# Side-chain changes in a nanobody against a Chryseobacterium lipocalin-like protein

The target was a lipocalin-like domain-containing protein from Chryseobacterium.

Target sequence: MKKLLFTVFTVLSFIGCSNHDDENTQTTSNPVTTQYFHPPTWIQGKWQKDGTSLYKFTNDDFYTIAGSIETSYKSILQQGASLGATSSVPETISETVYEFTIKSGSTNAEYKFKKINSTKIEWVNYPYASTVGAFYLTKQ

Starting nanobody, numbered sequentially along the chain: QVQLVETGGGLVQPGGSLRLSCTASGFDVSKQIMTWYRQAPGKQRELVAVIEPIFGVKNYTDSVRGRFTISRDNTKNMVYLQMNSLKPEDTAVYYCNVYGSPSWGQGTQVTVSS

Backbone model:
Amino acid sequence: MKKLLFTVFTVLSFIGCSNHDDENTQTTSNPVTTQYFHPPTWIQGKWQKDGTSLYKFTNDDFYTIAGSIETSYKSILQQGASLGATSSVPETISETVYEFTIKSGSTNAEYKFKKINSTKIEWVNYPYASTVGAFYLTKQ
Amino acid sequence: QVQLVETGGGLVQPGGSLRLSCTASGFDVSKQIMTWYRQAPGKQRELVAVIEPIFGVKNYTDSVRGRFTISRDNTKNMVYLQMNSLKPEDTAVYYCNVYGSPSWGQGTQVTVSS
Repeated sequence: MKKLLFTVFTVLSFIGCSNHDDENTQTTSNPVTTQYFHPPTWIQGKWQKDGTSLYKFTNDDFYTIAGSIETSYKSILQQGASLGATSSVPETISETVYEFTIKSGSTNAEYKFKKINSTKIEWVNYPYASTVGAFYLTKQ
Repeated sequence: QVQLVETGGGLVQPGGSLRLSCTASGFDVSKQIMTWYRQAPGKQRELVAVIEPIFGVKNYTDSVRGRFTISRDNTKNMVYLQMNSLKPEDTAVYYCNVYGSPSWGQGTQVTVSS
């Protein structure tokens, strides 16, 4: 069974493109600047909280995970770009910090992770950390 | 702190429709991965639908794709599950949750029977 990667255009169907899969446009080739995510090696892999997978990073992608459902943000941003949307993912990368912001239209989603050790990271800006304490993830 | 209250279940004939509602308090549904699960008698709880927070992208298990629709209303802090073309195998207690939370509400019973 193929992964439930949702790449249909439900996200952008209201942007006024009436053509199905714009067959007439030249492909603007994806220039080097369209690789959105550059996760450092230490964060690559699947990360869980108490046996529940939440996030996955690859060498060029960020995913949210819910059970068997994985949502690729590279795929969402690439599909948006092919329909004319402008997006960016400014990143801060070090040996101990990976921070990025997904910017697309009015969306401005910030994520910050800190390396604790080879199998443990902190989701530093977990929305309720000030209420319930630090949020740690462990590698699967 | 986090509370989730599911409503809208009931008895319905095969082919019918129901809309489930989830009222959330103690957190903002627009900032969380929101899910619907179901648990049939004698079975483990299974994921049914998810809506991710960044773009509101929706996803479903194969058994409900095309029949069920998850949605959210950020101003009311609510999540919904529209269930169409219901089948007897959809009979279960339905739960909404923040993905990864160990805390579960009471759920709402959906029974599909002629």

All structures were computed, and every statement about binding was inferred from them without experimental measurement.

## 1. Glu52→Ser/Lys58→Leu

The first round tested Glu52→Ser/Lys58→Leu in CDR2, which worsened predicted binding. Glu52 had packed against target Tyr73 and hydrogen-bonded to it, whereas Lys58 had only grazed target Phe6. The variant could not be placed reliably on the target, and neither change could be blamed alone. The starting sequence remained the working design.

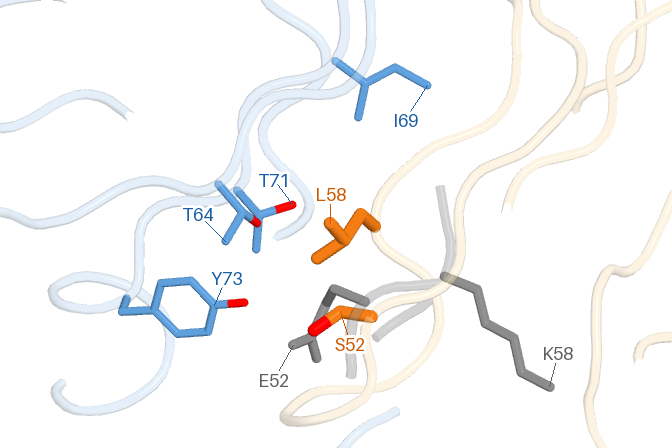
Glu52→Ser/Lys58→Leu laid onto the earlier pose, with old side chains in gray, new ones in orange, and target Thr64, Ile69, Thr71 and Tyr73 in blue. Here and below, any dashes link polar atoms that lie close in one sampled model; the discussion ignores those that don't recur across predictions.

## 2. Gly100→Tyr

If Gly100→Tyr were made in CDR3, the prediction suggested, binding would stay about the same. Glycine had scarcely reached target Thr52, while tyrosine lay against target Lys49, Thr52, Leu54 and Phe135 and made a backbone hydrogen bond to Tyr126. However, the pose shifted and binder Phe27 and Asp28 lost target Tyr128, perhaps offsetting the gain. The change was not kept.

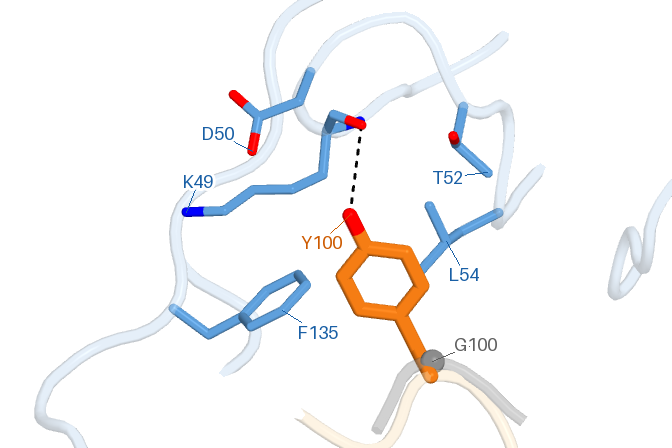
Gly100→Tyr beside target Lys49, Thr52, Leu54 and Phe135, with the old binder laid onto the new pose.

## 3. Glu52→Asn

With Glu52→Asn, the modelled complex seemed far more tightly bound, and this became the working design. Asparagine preserved both the packing and the hydrogen bond with target Tyr73. In a shifted pose, binder Ile54 exchanged target Ala109 for Ile76 and Thr107, and binder Phe55 reached target Gly80, although binder Phe27 and Asp28 lost their contacts with target Tyr128. The shorter, neutral side chain may have let CDR2 settle closer to the target helix.

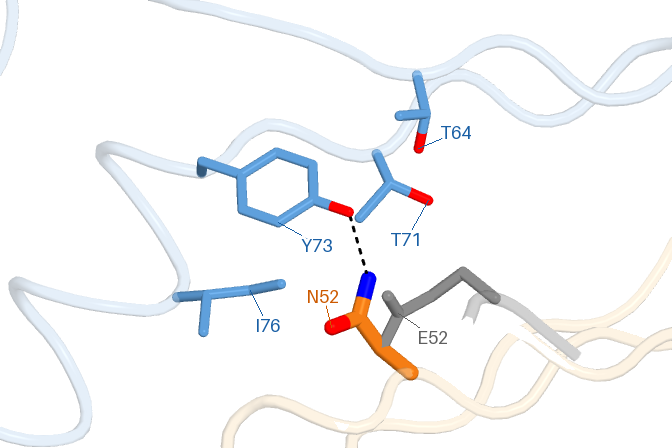
Glu52→Asn with target Thr64, Thr71, Tyr73 and Ile76.

## 4. Pro102→Ala

Next came Pro102→Ala in CDR3. Predicted affinity fell sharply, and proline was retained. Its ring had rested on target Tyr128 and Val132, whereas alanine merely brushed target Tyr126. A new contact between binder Val98 and target Tyr128 apparently could not replace the ring's packing or its restraint on the loop.

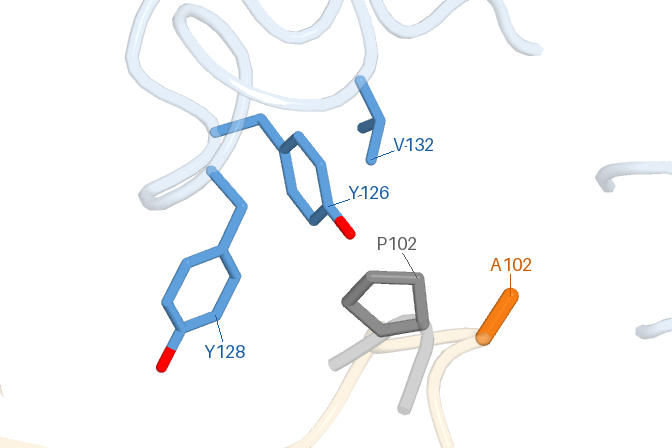
Pro102→Ala with target Tyr126, Tyr128 and Val132.

## 5. Ile33→Leu

This round examined Ile33→Leu in CDR1, which greatly weakened predicted binding and was discarded. Both isomers contacted target Thr64, but the pose moved. Binder Val50 and Ile54 lost target Ile69 and Thr107, respectively, and the backbone hydrogen bond from binder Gly100 to target Tyr126 disappeared, despite added packing on target Tyr128. Isoleucine's branching near the backbone may have helped to seat the whole binder.

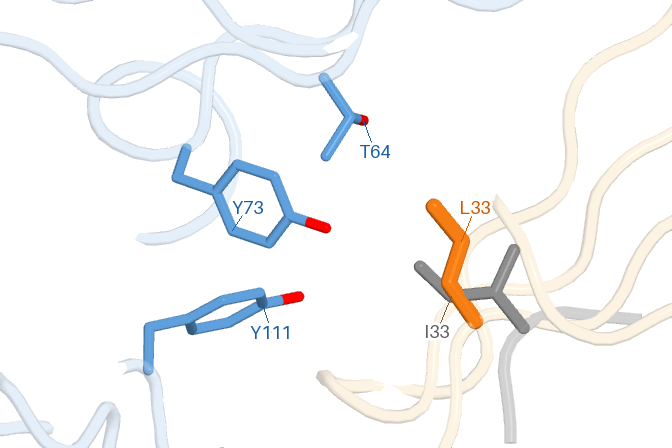
Ile33→Leu with target Thr64, Tyr73 and Tyr111.

## 6. Pro102→Lys

Were Pro102→Lys introduced, binding would be expected to suffer severely. Lysine gave up proline's packing on target Tyr128 and Val132 for glancing contacts with target Lys49, Asp50 and Thr52. The pose shifted, and binder Gly100 again lost its hydrogen bond. A long, charged chain seemed no better a substitute for the compact ring than alanine, so proline stayed.

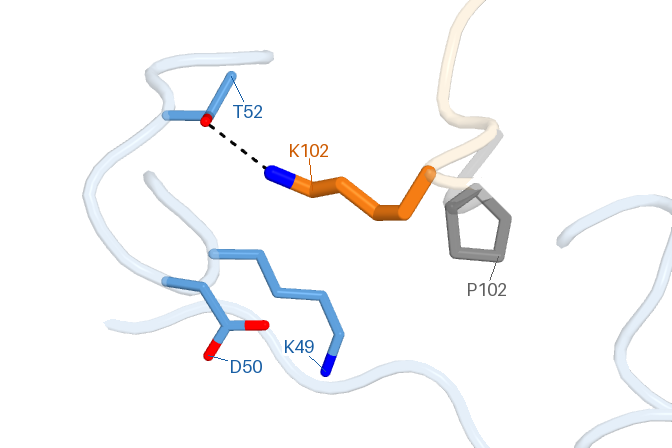
Pro102→Lys near target Lys49, Asp50 and Thr52, with the old binder laid onto the new pose.

## 7. Ile54→Pro

With Ile54→Pro in CDR2, the computed complex seemed more loosely bound. Proline kept target Ile102 and Thr107 but traded target Tyr73 and Ile76 for Leu77 and Ser104. Its constrained backbone may have caused the accompanying shift in pose, which cost CDR3 contacts with target Tyr126 and Tyr128. The change was dropped.

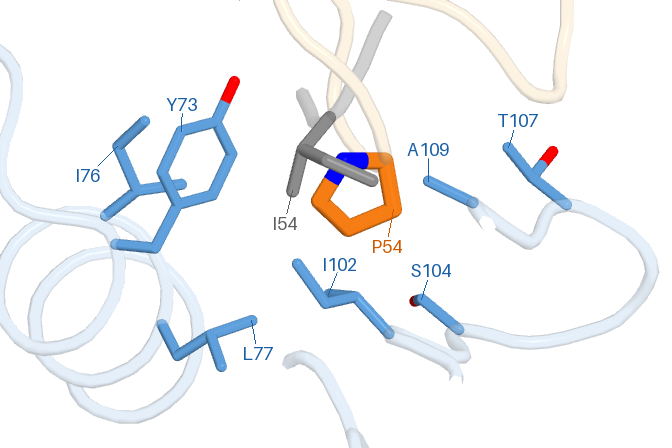
Ile54→Pro with target Tyr73, Ile76, Leu77, Ile102, Ser104 and Thr107.

## 8. Ile54→Met

Ile54→Met followed, and predicted affinity was roughly maintained. Methionine reproduced isoleucine's contacts with target Tyr73, Ile102 and Thr107, though not Ile76, and binder Phe55 lost target Leu77. This largely hydrophobic patch appeared to tolerate a flexible nonpolar chain without rewarding it. The working design kept isoleucine.

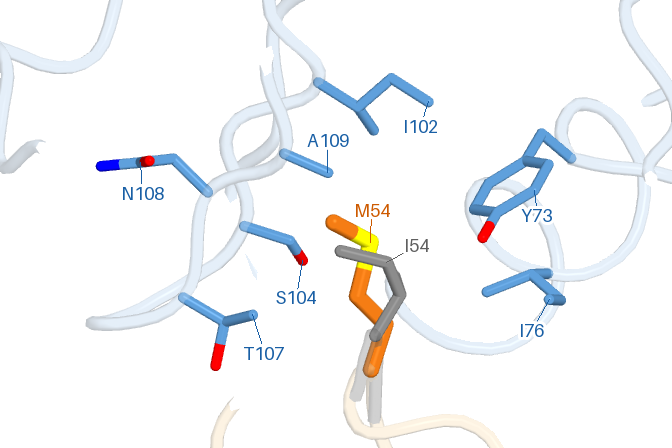
Ile54→Met with target Tyr73, Ile76, Ile102 and Thr107.

## 9. Asn52→Met/Pro102→Ile

The ninth round considered Asn52→Met/Pro102→Ile, which made predicted binding far worse and was rejected. Methionine touched target Tyr73 without asparagine's hydrogen bond, and isoleucine left proline's site to skim target Lys49 and Tyr126. The shifted binder gained a salt bridge from its Lys31 to target Glu110 but lost packing on target Ala66 and Ile69. Either change could have been responsible.

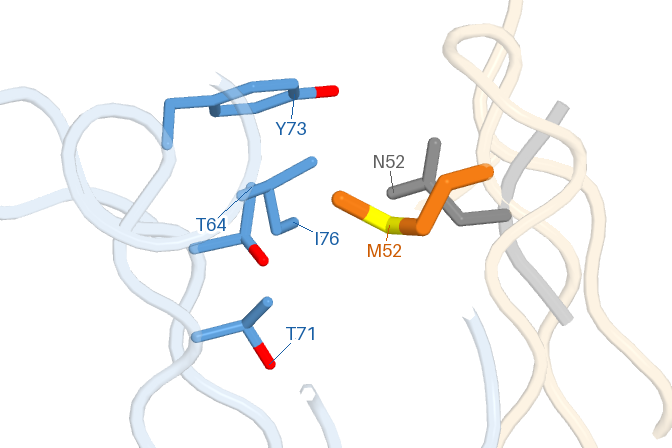
Asn52→Met with target Thr64, Thr71, Tyr73 and Ile76.

## 10. Asn52→Asp

If Asn52→Asp were made, binding would be badly compromised, according to the prediction. Aspartate still lay against target Tyr73 but no longer hydrogen-bonded to it, and binder Leu47 and Val50 slipped off target Ile69 as the pose changed. Since the two residues are nearly the same size, the likely cause was the lost amide donor or a charge held close to the backbone. Asparagine was retained.

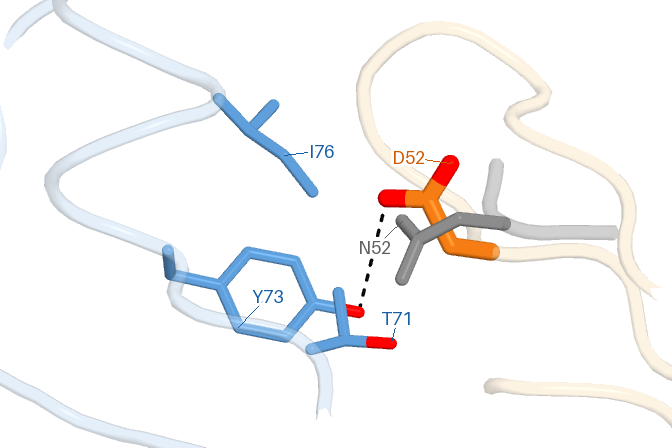
Asn52→Asp with target Thr71, Tyr73 and Ile76.

## 11. Ser101→Ile

With Ser101→Ile in CDR3, the modelled complex appeared much more loosely bound, and the change was set aside. Isoleucine contacted target Tyr128 as serine had, while binder Pro102 lost that residue and binder Ile54 lost target Thr107. These modest differences did not explain so large a decline.

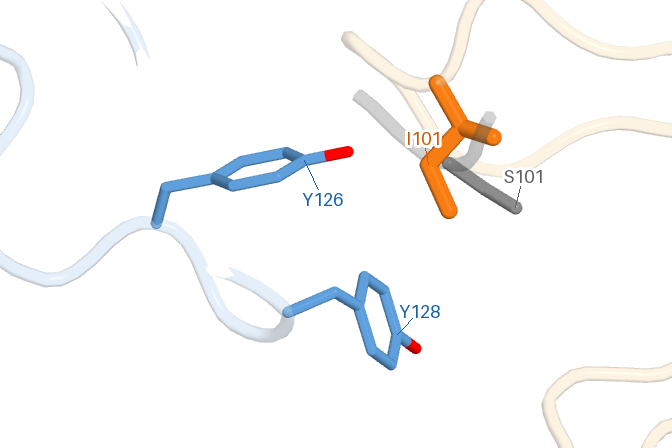
Ser101→Ile with target Tyr126 and Tyr128.

## 12. Ser101→Leu

The next change was Ser101→Leu. Predicted affinity improved, giving a new working design. Leucine also lay on target Tyr128, and binder Pro102 again lost that contact. Near the target's N-terminus, binder Phe55 gained target Phe14 and binder Asp62 formed a salt bridge with target Lys2. The contrast with isoleucine suggested that position 101 accepted hydrophobic bulk provided it did not branch at the β-carbon.

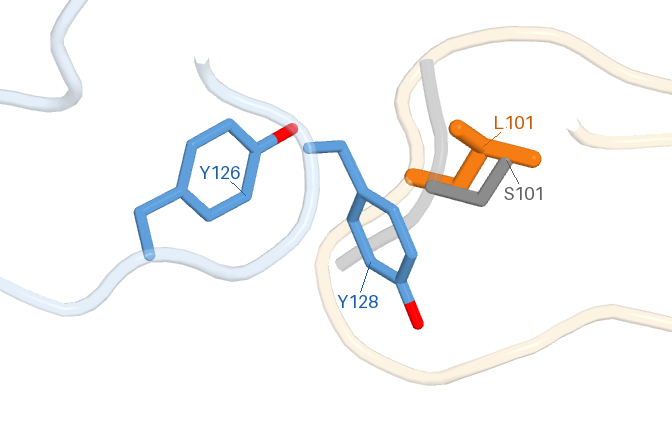
Ser101→Leu with target Tyr126 and Tyr128.

## 13. Lys58→Gly

This round tested Lys58→Gly in CDR2, which weakened predicted binding and was not adopted. Neither residue made a lasting contact with the target, so the effect was presumably indirect, perhaps through a more flexible backbone. Elsewhere, binder Asp62 lost its salt bridge to target Lys2, while binder Leu47 gained target Gly67.

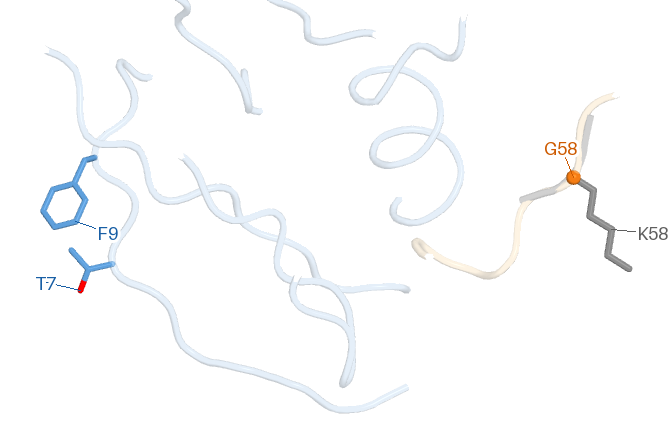
Lys58→Gly with target Thr7 and Phe9.

## 14. Ile33→Leu/Phe55→Tyr

Were Ile33→Leu/Phe55→Tyr introduced, weaker binding would be expected. Leucine kept only a marginal contact with target Thr64. Tyrosine preserved phenylalanine's packing on target Ile76, Leu77, Gly80, Ala85 and Ser104, but not Phe14, and the binder's Asp62 salt bridge was lost. Because Ile33→Leu had been harmful alone, the decline could not be assigned to the new hydroxyl. Neither change was kept.

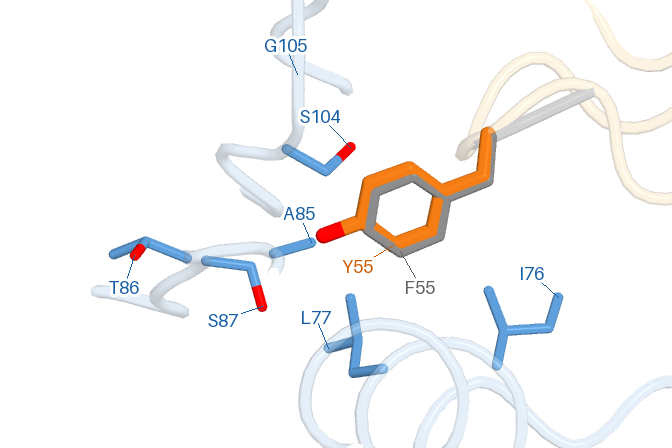
Phe55→Tyr with target Ile76, Leu77, Ala85 and Ser104.

## 15. Gly100→Ala

With Gly100→Ala, the computed complex seemed about as tightly bound as before, and glycine stayed. Alanine kept the backbone hydrogen bond to target Tyr126 and added packing on target Leu54 and Trp123. The contact with target Phe14 and the salt bridge to target Lys2 disappeared, suggesting that they either balanced this gain or mattered little.

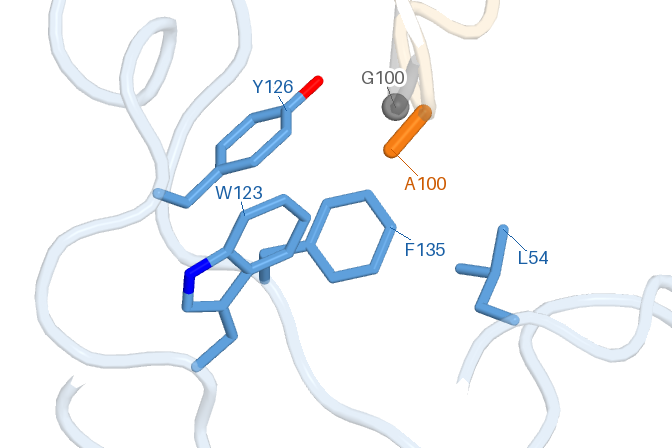
Gly100→Ala with target Leu54, Trp123, Tyr126 and Phe135.

## 16. Tyr99→Phe/Leu101→Tyr

Tyr99→Phe/Leu101→Tyr was then made in CDR3. Predicted affinity rose, and both changes entered the working design. Tyr99 had hydrogen-bonded to the backbone of target Leu54 and Ile65. Phenylalanine gave up those bonds and the packing on target Ile65 and Ala66, but kept target Leu54, Tyr55 and Thr64 and added Trp123.

Binder Tyr101 extended leucine's contact with target Tyr128 to include Val132, and the binder's framework Tyr37 gained a hydrogen bond to the backbone of target Gly67. Better aromatic packing may have outweighed the lost polar contacts, although neither change could be credited separately.

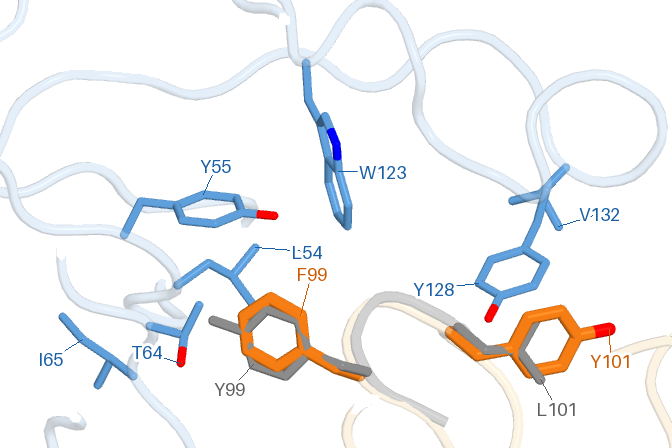
Tyr99→Phe/Leu101→Tyr with target Leu54, Tyr55, Thr64, Ile65, Trp123, Tyr128 and Val132.

## 17. Gln32→Arg

This round considered Gln32→Arg in CDR1, which left predicted binding essentially unaltered and was not carried forward. Glutamine had lightly touched target Pro127 and Tyr128, while arginine rested more fully on Pro127. Its charge found no partner, which may explain the lack of benefit.

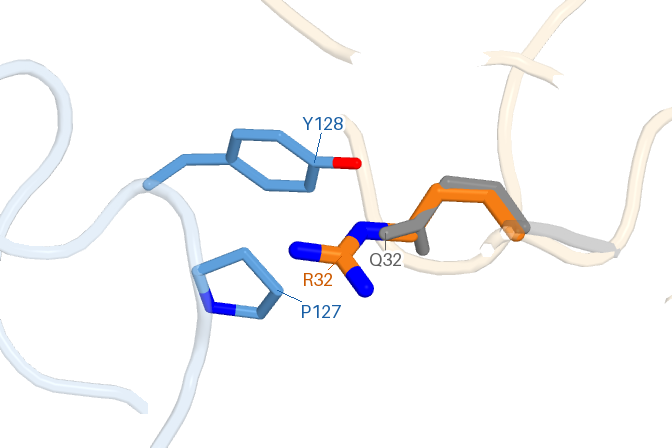
Gln32→Arg with target Pro127 and Tyr128.

## 18. Phe27→Leu

If Phe27→Leu were made in CDR1, binding would be expected to remain much the same. Both residues only grazed target Tyr128, consistent with a peripheral position. Binder Gln32 gained a hydrogen bond to that tyrosine, while binder Val50 lost target Ile69. Phenylalanine was retained.

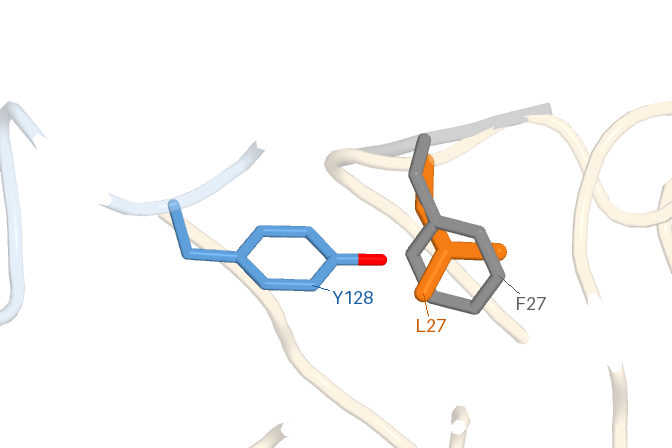
Phe27→Leu with target Tyr128.

## The resulting design and what the predictions favored

The best design was that of round 16, carrying Glu52→Asn/Tyr99→Phe/Ser101→Tyr relative to the start. Its interface was modelled with confidence, and its predicted binding was far better than that of the starting nanobody.

Final sequence: QVQLVETGGGLVQPGGSLRLSCTASGFDVSKQIMTWYRQAPGKQRELVAVINPIFGVKNYTDSVRGRFTISRDNTKNMVYLQMNSLKPEDTAVYYCNVFGYPSWGQGTQVTVSS

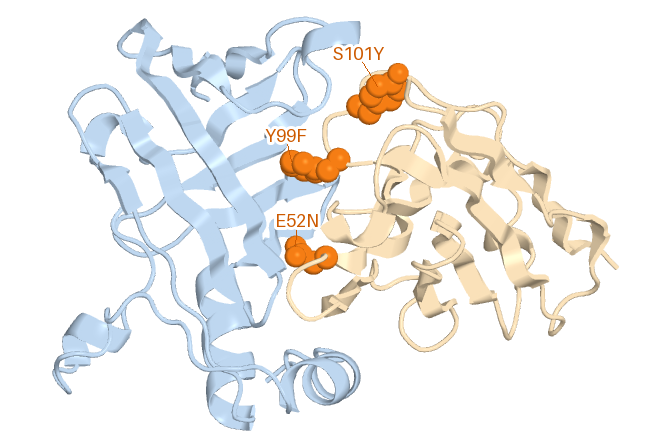
The whole final complex, with the target in pale blue, the binder in pale orange and the side chains that differ from the start as orange spheres.

The predictions favored a largely hydrophobic interface with a few well-placed hydrogen bonds. In CDR2, this meant a short, neutral amide at position 52 against target Tyr73, isoleucine or methionine at 54, and a retained aromatic ring at 55 on the target helix bearing Ile76 and Leu77. Binder Ile33 rested on target Thr64, while binder Leu47, Val50 and Asn59 covered target Ile69.

In CDR3, the favored arrangement paired Phe99, against target Leu54, Tyr55 and Trp123, with Tyr101, against target Tyr128 and Val132, and kept proline at 102. Binder position 100 reached target Tyr126 through its backbone and gained nothing from a larger side chain.

The predictions argued against aspartate at binder position 52, leucine at 33, proline at 54, glycine at 58, β-branched isoleucine at 101, and every tested replacement of Pro102.